Designing a nanobody against a bacterial helix-hairpin-helix protein

The target is a bacterial helix-hairpin-helix DNA-binding motif class 1 domain-containing protein.

Target sequence: MKDEDEAYADAKGRTRWPGNEDLADKLKALGDYLIIGGYDESHAARYNQLAYRISRHPEPVRELHRDKRLREIDGVGDTIADIIGELIESGTCAKWKNWAENTPETVLEMRTIPGLGVKTIRALYREHGIDCLAALREALADGRLDGVKGLGPKTREAIRAAPRSQGAPPPDA

Starting nanobody, numbered sequentially: QVQLVETGGGLVQPGGSLRLSCTASGFAFLVNSLTWYRQAPGKQRELVAVINISRNLTNYTDSVRGRFTISRDNTKNMVYLQMNSLKPEDTAVYYCNVRGYSSWGQGTQVTVSS

Backbone model:
């Protein structure tokens, strides 16, 4: 396992940084959070594209931040540079805290369900008041999700089977 | 604002088991990768295990693979490290952290001694 500041070569010989990959994952989660909360989908596309570029950036983005060079990354302006810097330094950002006043971050738990797309999660949250994985399971068990689009039989089975804790098998009931 | 409190350390004999716990607050728990590090006396702190929420992936340093299991409980904001088949070489202070965060808690001492 490589520490975040230890470069490695991918299958095509390109230099990769685990710290850049970690930051890219955070930005992708932020984009999904914005979609679920009902913000413009164009923001999610920007964060997804940025996550792709950051994960493959040839230099450690943490060092770009330290050297005040984040704007060298295509698509990074002042606002995004502030978000990236705050995420690197504190694991959160002011914009995230502001959004969390209206949309609980627990909606992101539902991203772990195979076959459950971000737009379906948005509908579950905004139209049915489901804001976490436990609420999703309860609603499914109670029949409250009958007729909800995007919940096919495989997805419903995945919801019932989902573990309570990541990294461990599901606990007994 | 990030607060991380490690517990569960202790003295065990080789071959024994311990479960470390970490209570975490003050950051966006569900979008951050969570880590365990350890630091033996006179050595640099080393990354032991990682759990990533976005892909539900775990990874481990080679010396602990197959013996240690990282997990997280999102309903309790907890991170765990189950340590089995402990060896004297595992003796260290263990720290949990948000991946990339530069401040550390007090850690919890694990001592493996016959």
């Amino acid at each position: 396992m490589k520490d975040e500041d230890e470069a490695y070569a991918d299958a095509k010989g390109r230099t990769r940084w685990p710290g850049n990959e970690d930051l890219a994952d955070k930005l992708k989660a932020l984009g999904d959070y914005l979609i679920i909360g009902g913000y413009d989908e164009s923001h999610a596309a920007r964060y997804n594209q940025l996550a792709y570029r950051i994960s493959r950036h040839p230099e450690p983005v943490r060092e770009l931040h330290r050297d005040k060079r984040l704007r060298e990354i295509d698509g990074v302006g002042d606002t995004i540079a502030d978000i990236i810097g705050e995420l690197i330094e504190s694991g959160t950002c002011a914009k995230w805290k502001n959004w969390a006043e209206n949309t609980p971050e627990t909606v992101l738990e539902m991203r772990t369900i195979p076959g459950l797309g971000v737009k379906t999660i948005r509908a579950l949250y905004r139209e049915h008041g489901i804001d976490c994985l436990a609420a999703l399971r309860e609603a499914l068990a109670d029949g409250r999700l009958d007729g909800v689009k995007g919940l096919g039989p495989k997805t419903r089975e995945a919801i019932r089977a989902a573990p309570r804790s990541q990294g461990a098998p599901p606990p007994d009931a | 604002q990030v607060q991380l409190v490690e517990t569960g350390g202790g003295l065990v004999q080789p071959g024994g088991s311990l479960r470390l716990s970490c209570t975490a607050s003050g950051f966006a728990f569900l979008v951050n990768s969570l880590t365990w590090y350890r630091q033996a006396p006179g050595k640099q702190r080393e990354l032991v295990a990682v759990i990533n929420i976005s892909r539900n992936l775990t990874n481990y340093t080679d010396s602990v693979r197959g013996r240690f299991t990282i997990s997280r409980d999102n309903t309790k904001n907890m991170v765990y490290l189950q340590m089995n088949s402990l060896k004297p070489e595992d003796t260290a202070v263990y720290y949990c952290n948000v991946r990339g965060y530069s401040s550390w808690g007090q850690g919890t001492q694990v001592t493996v001694s016959s």

All structures and binding effects described here come from prediction rather than measurement.

The starting nanobody is the reference until a mutant improves on it. In its CDR1, N32 hydrogen-bonds to target K26 and the G91 backbone, and S33 to target D22. Is N32E with S33N predicted to bind better or worse? Far worse, with no reliable binding arrangement. Disrupted hydrogen bonds are a plausible cause, though neither substitution can be blamed alone.

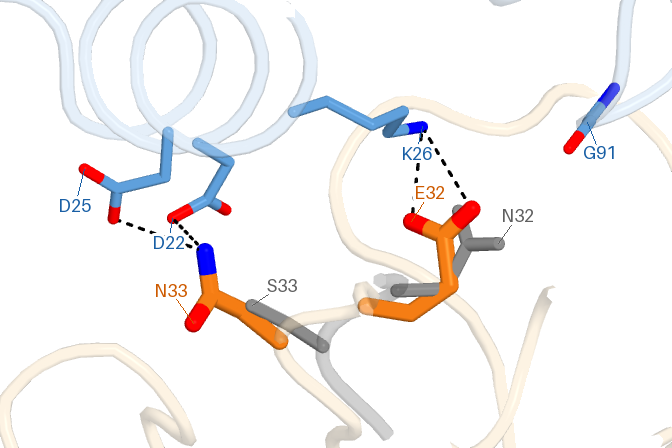
N32E and S33N near target D22, D25, K26 and G91, with old side chains gray, new ones orange and target residues blue. The close-ups each come from a single predicted structure, whose polar contacts are dashed; a bond that most other predictions lack is treated as absent in the text.

Binder N56, in CDR2, rests against target Q166. Does N56G reduce predicted affinity? Yes, sharply, and the model cannot place the mutant with confidence. Glycine removes the side chain and may loosen the loop.

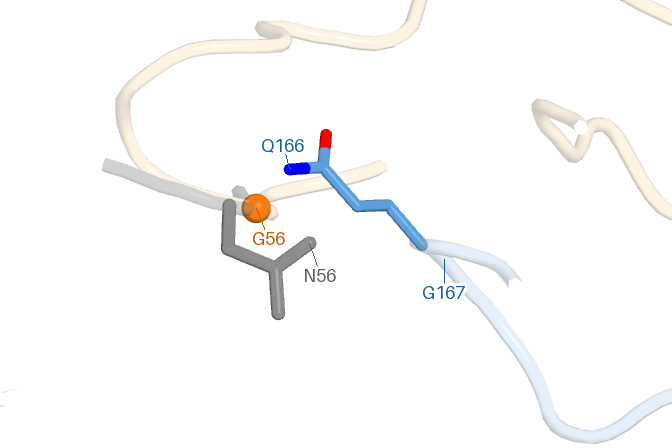
N56G beside target Q166 and G167.

Binder N52, in CDR2, hydrogen-bonds to target D25, while the backbone of G100, in CDR3, bonds to target R62. After N52D and G100A, does computed binding go down? Yes, a long way, leaving no dependable complex. Aspartate could repel target D25, but its effect cannot be separated from alanine's.

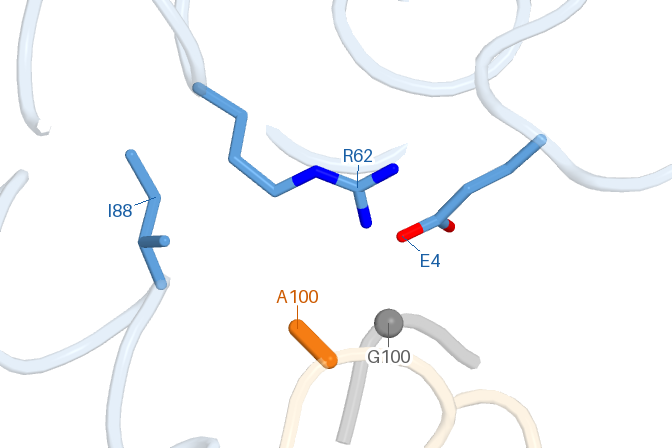
G100A near target E4, R62 and I88.

In CDR2, R55 has no lasting target contact and T58 grazes target G167. Which way do R55Y and T58P move predicted binding? Downward. Y55 lies against target D25 and P58 makes no stable contact; contacts also appear with target T112 and E4, while binder Y101 leaves target E89. Losing a positive charge near an acidic surface, or constraining the backbone, could be responsible.

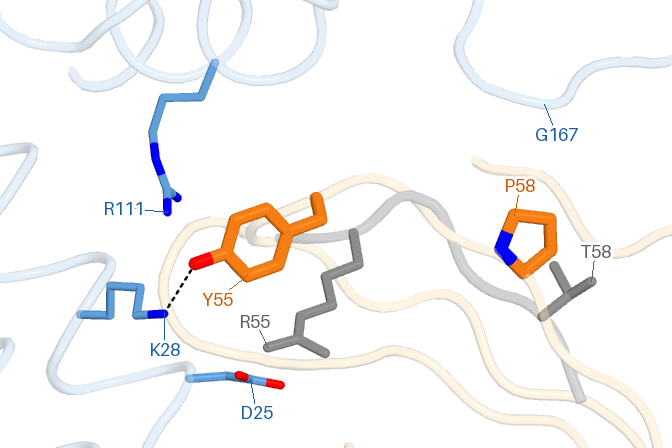
R55Y and T58P with target D25, K28, R111 and G167.

Binder F29, in CDR1, only brushes target E105. Should F29Y be expected to bind better or worse than the reference? Much worse, and its placement is uncertain. So faint a contact does not explain this; the added hydroxyl may disturb the loop's own packing.

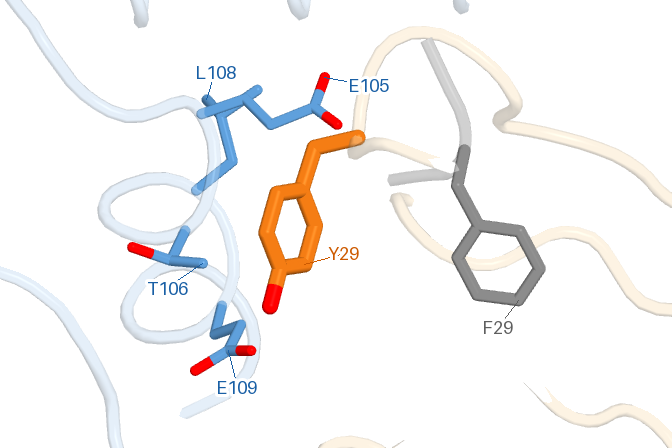
F29Y, overlaid on the earlier design's pose, near target E105, T106, L108 and E109.

Binder G100 holds target R62 through its backbone. Does G100N lower modelled affinity? Yes, it does. Asparagine keeps that bond, touches target E4 and hydrogen-bonds to target D22. There is evidently room for a side chain, but these polar contacts may not repay the cost of shedding water.

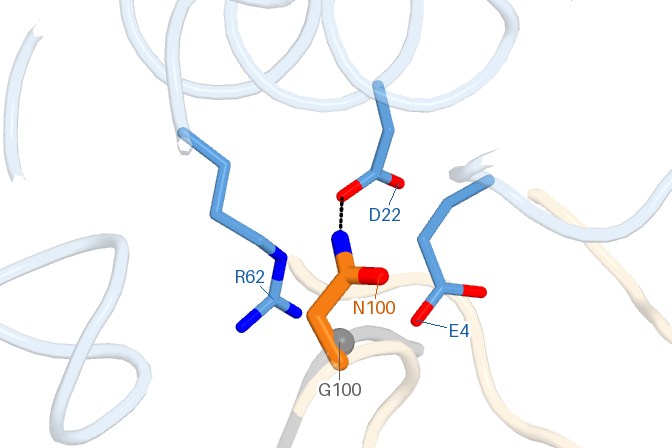
G100N among target E4, D22 and R62.

Binder L30, in CDR1, sits against target E105 and T106. Does predicted binding fall with L30W? Yes, it falls. Tryptophan keeps both neighbors and reaches target E109, but its bulky ring may fit this acidic helix surface less well.

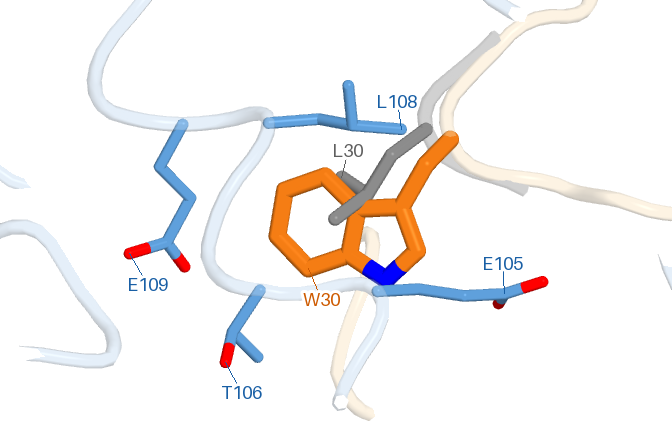
L30W against target E105, T106, L108 and E109.

Next to G100 and its bond to target R62, binder Y101 leans on target E89. Where do G100V and Y101F take computed binding? Steeply downward, with no trustworthy arrangement. Valine's branching near the backbone could strain CDR3, although the lost tyrosine hydroxyl may also matter.

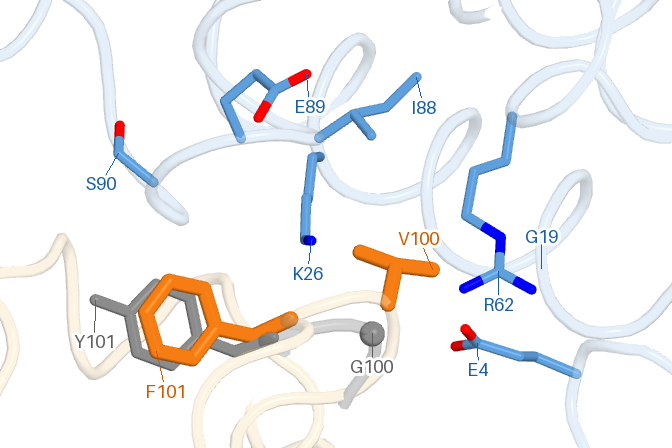
G100V and Y101F near target E4, R62, E89 and S90.

Binder S33 hydrogen-bonds to target D22. Is S33K better or worse for predicted binding? Far worse; the model finds no convincing complex. Lysine complements aspartate in charge, but is probably too long for a site that serine already reaches.

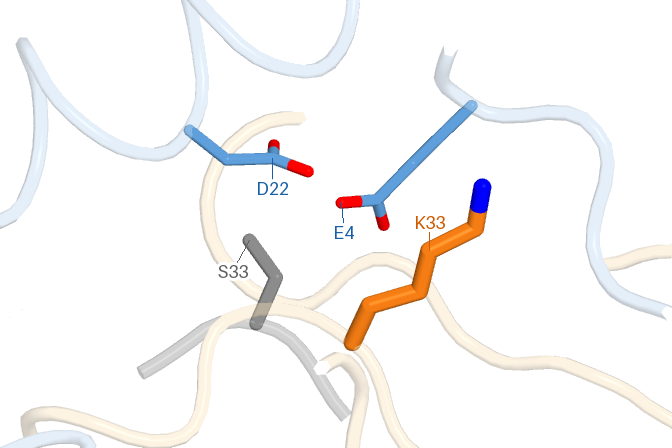
S33K near target E4 and D22.

Binder Y101, in CDR3, contacts target E89. Does Y101L weaken modelled binding? No, it strengthens it, and this mutant becomes the reference. Leucine settles against target S90, while binder L30 loses touch with target T106. A smaller nonpolar side chain may fit more easily against this end of the target helix.

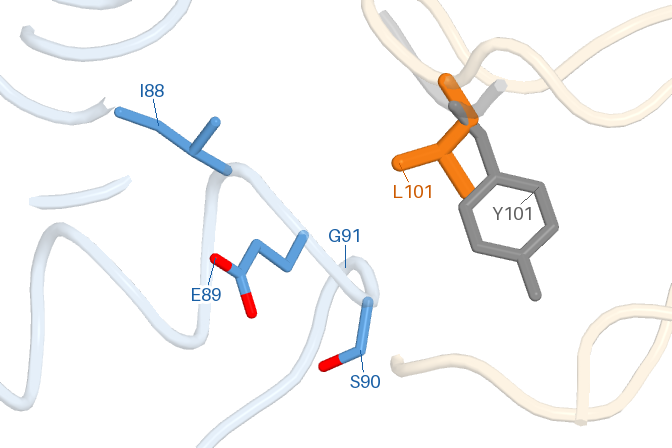
Y101L beside target I88, E89, S90 and G91.

Binder L30 now touches target E105 and L108, and L57, in CDR2, skims target Q166. With L30R and L57K, does predicted binding decline? Yes, so the reference stands. R30 touches target E105 and T106 and forms a salt bridge with E109, while K57 has no persistent partner. Contacts also shift around target Q166 to P169. An exposed salt bridge may not replace leucine's nonpolar packing, though either substitution could be the cause.

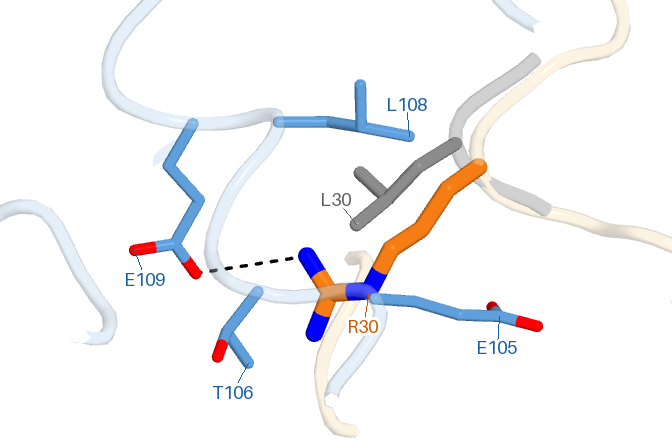
L30R near target E105, T106, L108 and E109.

Binder S33 still bonds to target D22, while N52 now only grazes target D22 and Q166. In what direction do S33R and N52F push expected affinity? Far downward, with no credible placement. Both add bulk near target D22, so crowding is plausible, as with S33K.

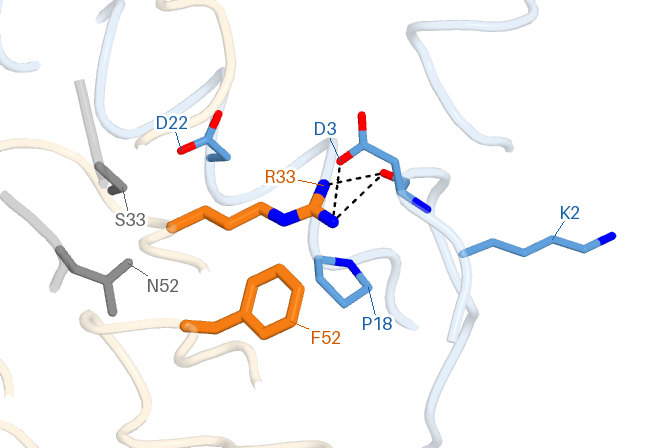
S33R and N52F near target K2, D3, P18 and D22.

In this reference, binder N56 has no consistent target contact. Is N56G now predicted to bind better or worse? Again far worse, without a reliable complex. With no steady contact to lose, the result points toward a role in shaping CDR2.

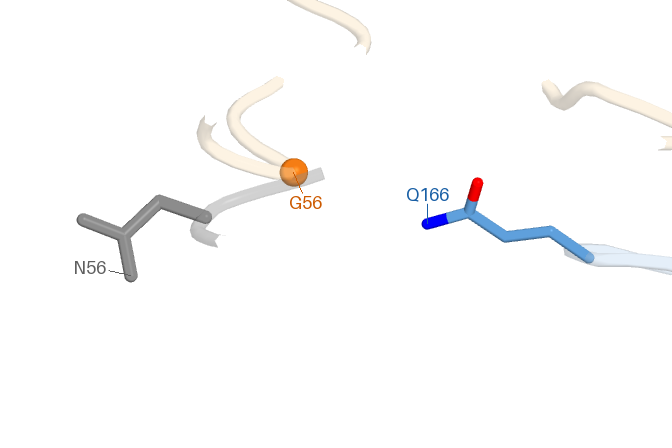
N56G near target Q166.

Binder N52 lightly touches target D22 and Q166, and G100 bonds to target R62. Do N52S and G100S reduce computed affinity? Yes, they do. S52 just reaches target D25, and S100 hydrogen-bonds to target E4 instead of R62. That exchange may be unfavorable, but neither serine is tested alone.

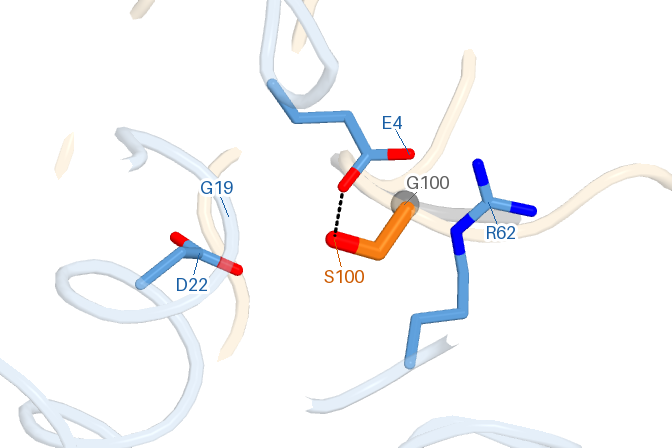
G100S among target E4, G19, D22 and R62.

Binder V31, in CDR1, nestles against target A29 and W96, while G100 offers only its backbone bond to target R62. After V31I and G100F, does predicted binding go down? No, it goes up, and both join Y101L in the reference. I31 keeps the same partners, and F100 spreads across target D5, P18, G19, D22 and R62. Binder N52 regains its bond to target D25, and N74 bonds to target E109. The ring may cover surface that smaller residues cannot, although isoleucine could share the credit.

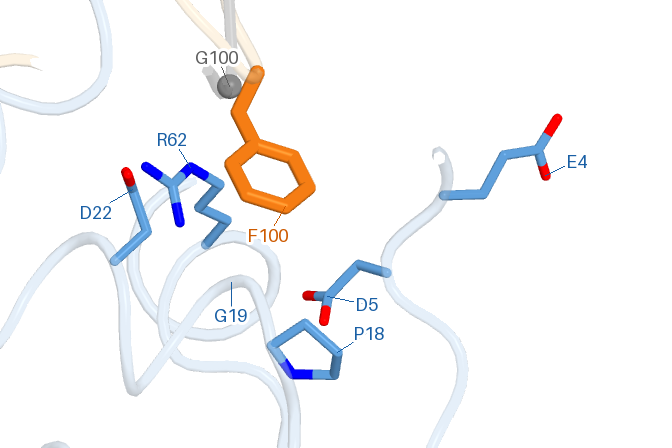
G100F among target E4, D5, P18, G19, D22 and R62.

Binder N56 now lies against target T112. Which way does N56G move modelled binding here? Strongly downward. G56 has no stable contact and the nanobody shifts: I31 leaves target A29 and W96, and N32 swaps its bond to target K26 for one to D25. Similar losses in three backgrounds suggest that N56 supports the loop's shape, whatever it touches.

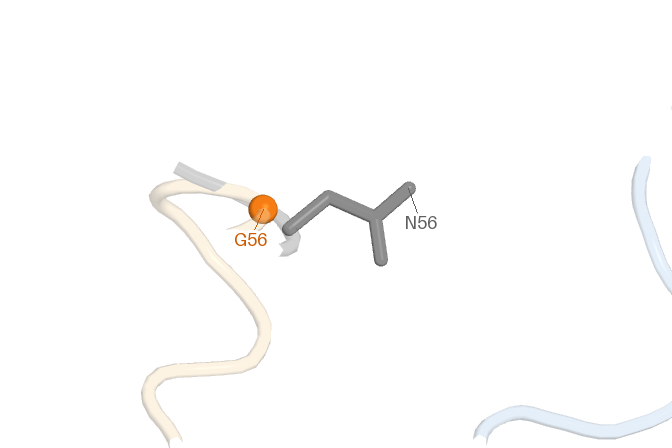
N56G, with the old binder overlaid on the new pose and no target residue close enough to draw.

In CDR1, G26 brushes target S90 and T92, and I31 contacts target A29 and W96. Is G26D with I31L predicted to bind better or worse? About the same, so neither is kept. D26 scarcely touches target S90. L31 retains both partners and adds target L30, while binder I51 and I53 leave target Q166. The hydrophobic patch seems to accept either isomer, unless the substitutions offset each other.

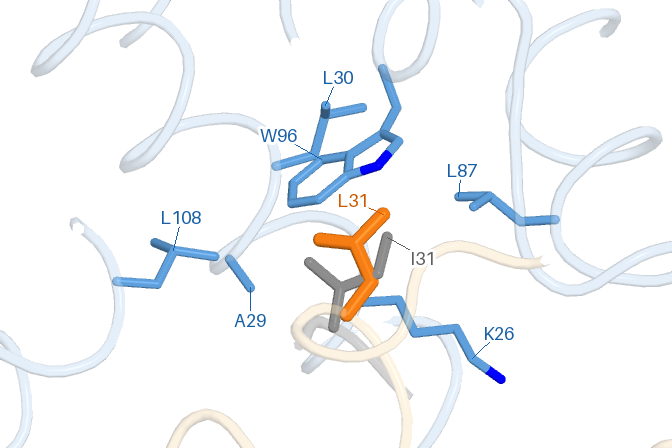
I31L near target K26, A29, L30, L87, W96 and L108.

Binder S54, in CDR2, rests on target D25. Does S54P reduce predicted affinity? No, it raises it, and the substitution is kept. Proline touches both target D25 and A29, although binder N74 loses target E109 and I53 loses target Q166. Its ring probably adds nonpolar packing against the helix and may steady the loop.

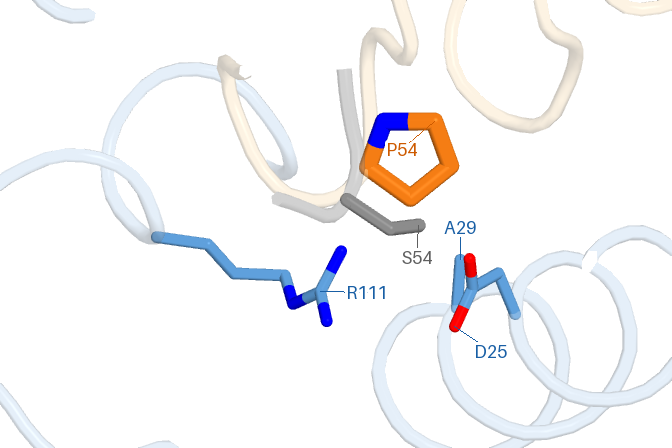
S54P beside target D25, A29 and R111.

The best design overall carries V31I, S54P, G100F and Y101L. It is predicted to bind far better than the start, with a confidently modelled interface.

Final nanobody: QVQLVETGGGLVQPGGSLRLSCTASGFAFLINSLTWYRQAPGKQRELVAVINIPRNLTNYTDSVRGRFTISRDNTKNMVYLQMNSLKPEDTAVYYCNVRFLSSWGQGTQVTVSS

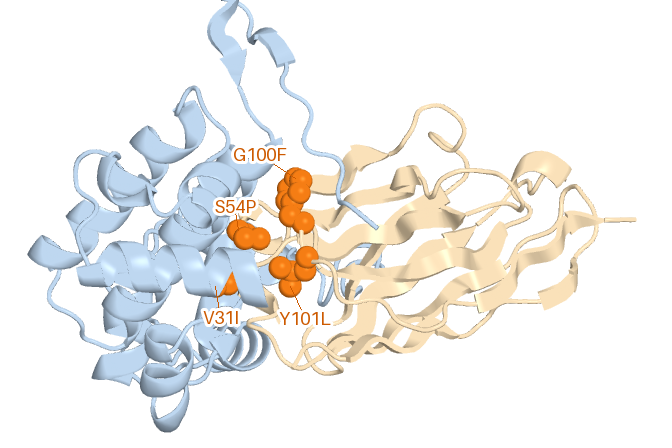
The final complex, with the target pale blue, the binder pale orange and side chains that differ from the start as orange spheres.

The predictions favor nonpolar packing around a preserved set of hydrogen bonds. Target A29 and W96 suit a branched hydrophobic residue at binder position 31, and target D25 and A29 suit proline at 54. In CDR3, leucine is favored at 101 against target S90, as is phenylalanine at 100 over target P18, G19 and their charged neighbors, though that gain comes together with V31I. Binder L30 is best left against target E105 and L108.

The polar anchors in the final model are binder N32 with target K26 and G91, S33 with target D22, N52 and R55 with target D25, and framework Y37 with target D3. The backbone of binder A28 also bonds to target G91.

The predictions argue against long side chains at binder position 33, tyrosine at 29, tryptophan at 30, asparagine at 100 and glycine at 56. Adding positive charge near the target's acidic residues brings no predicted gain in these mutants, and even binder residues with little target contact can matter, probably by holding the loops in shape.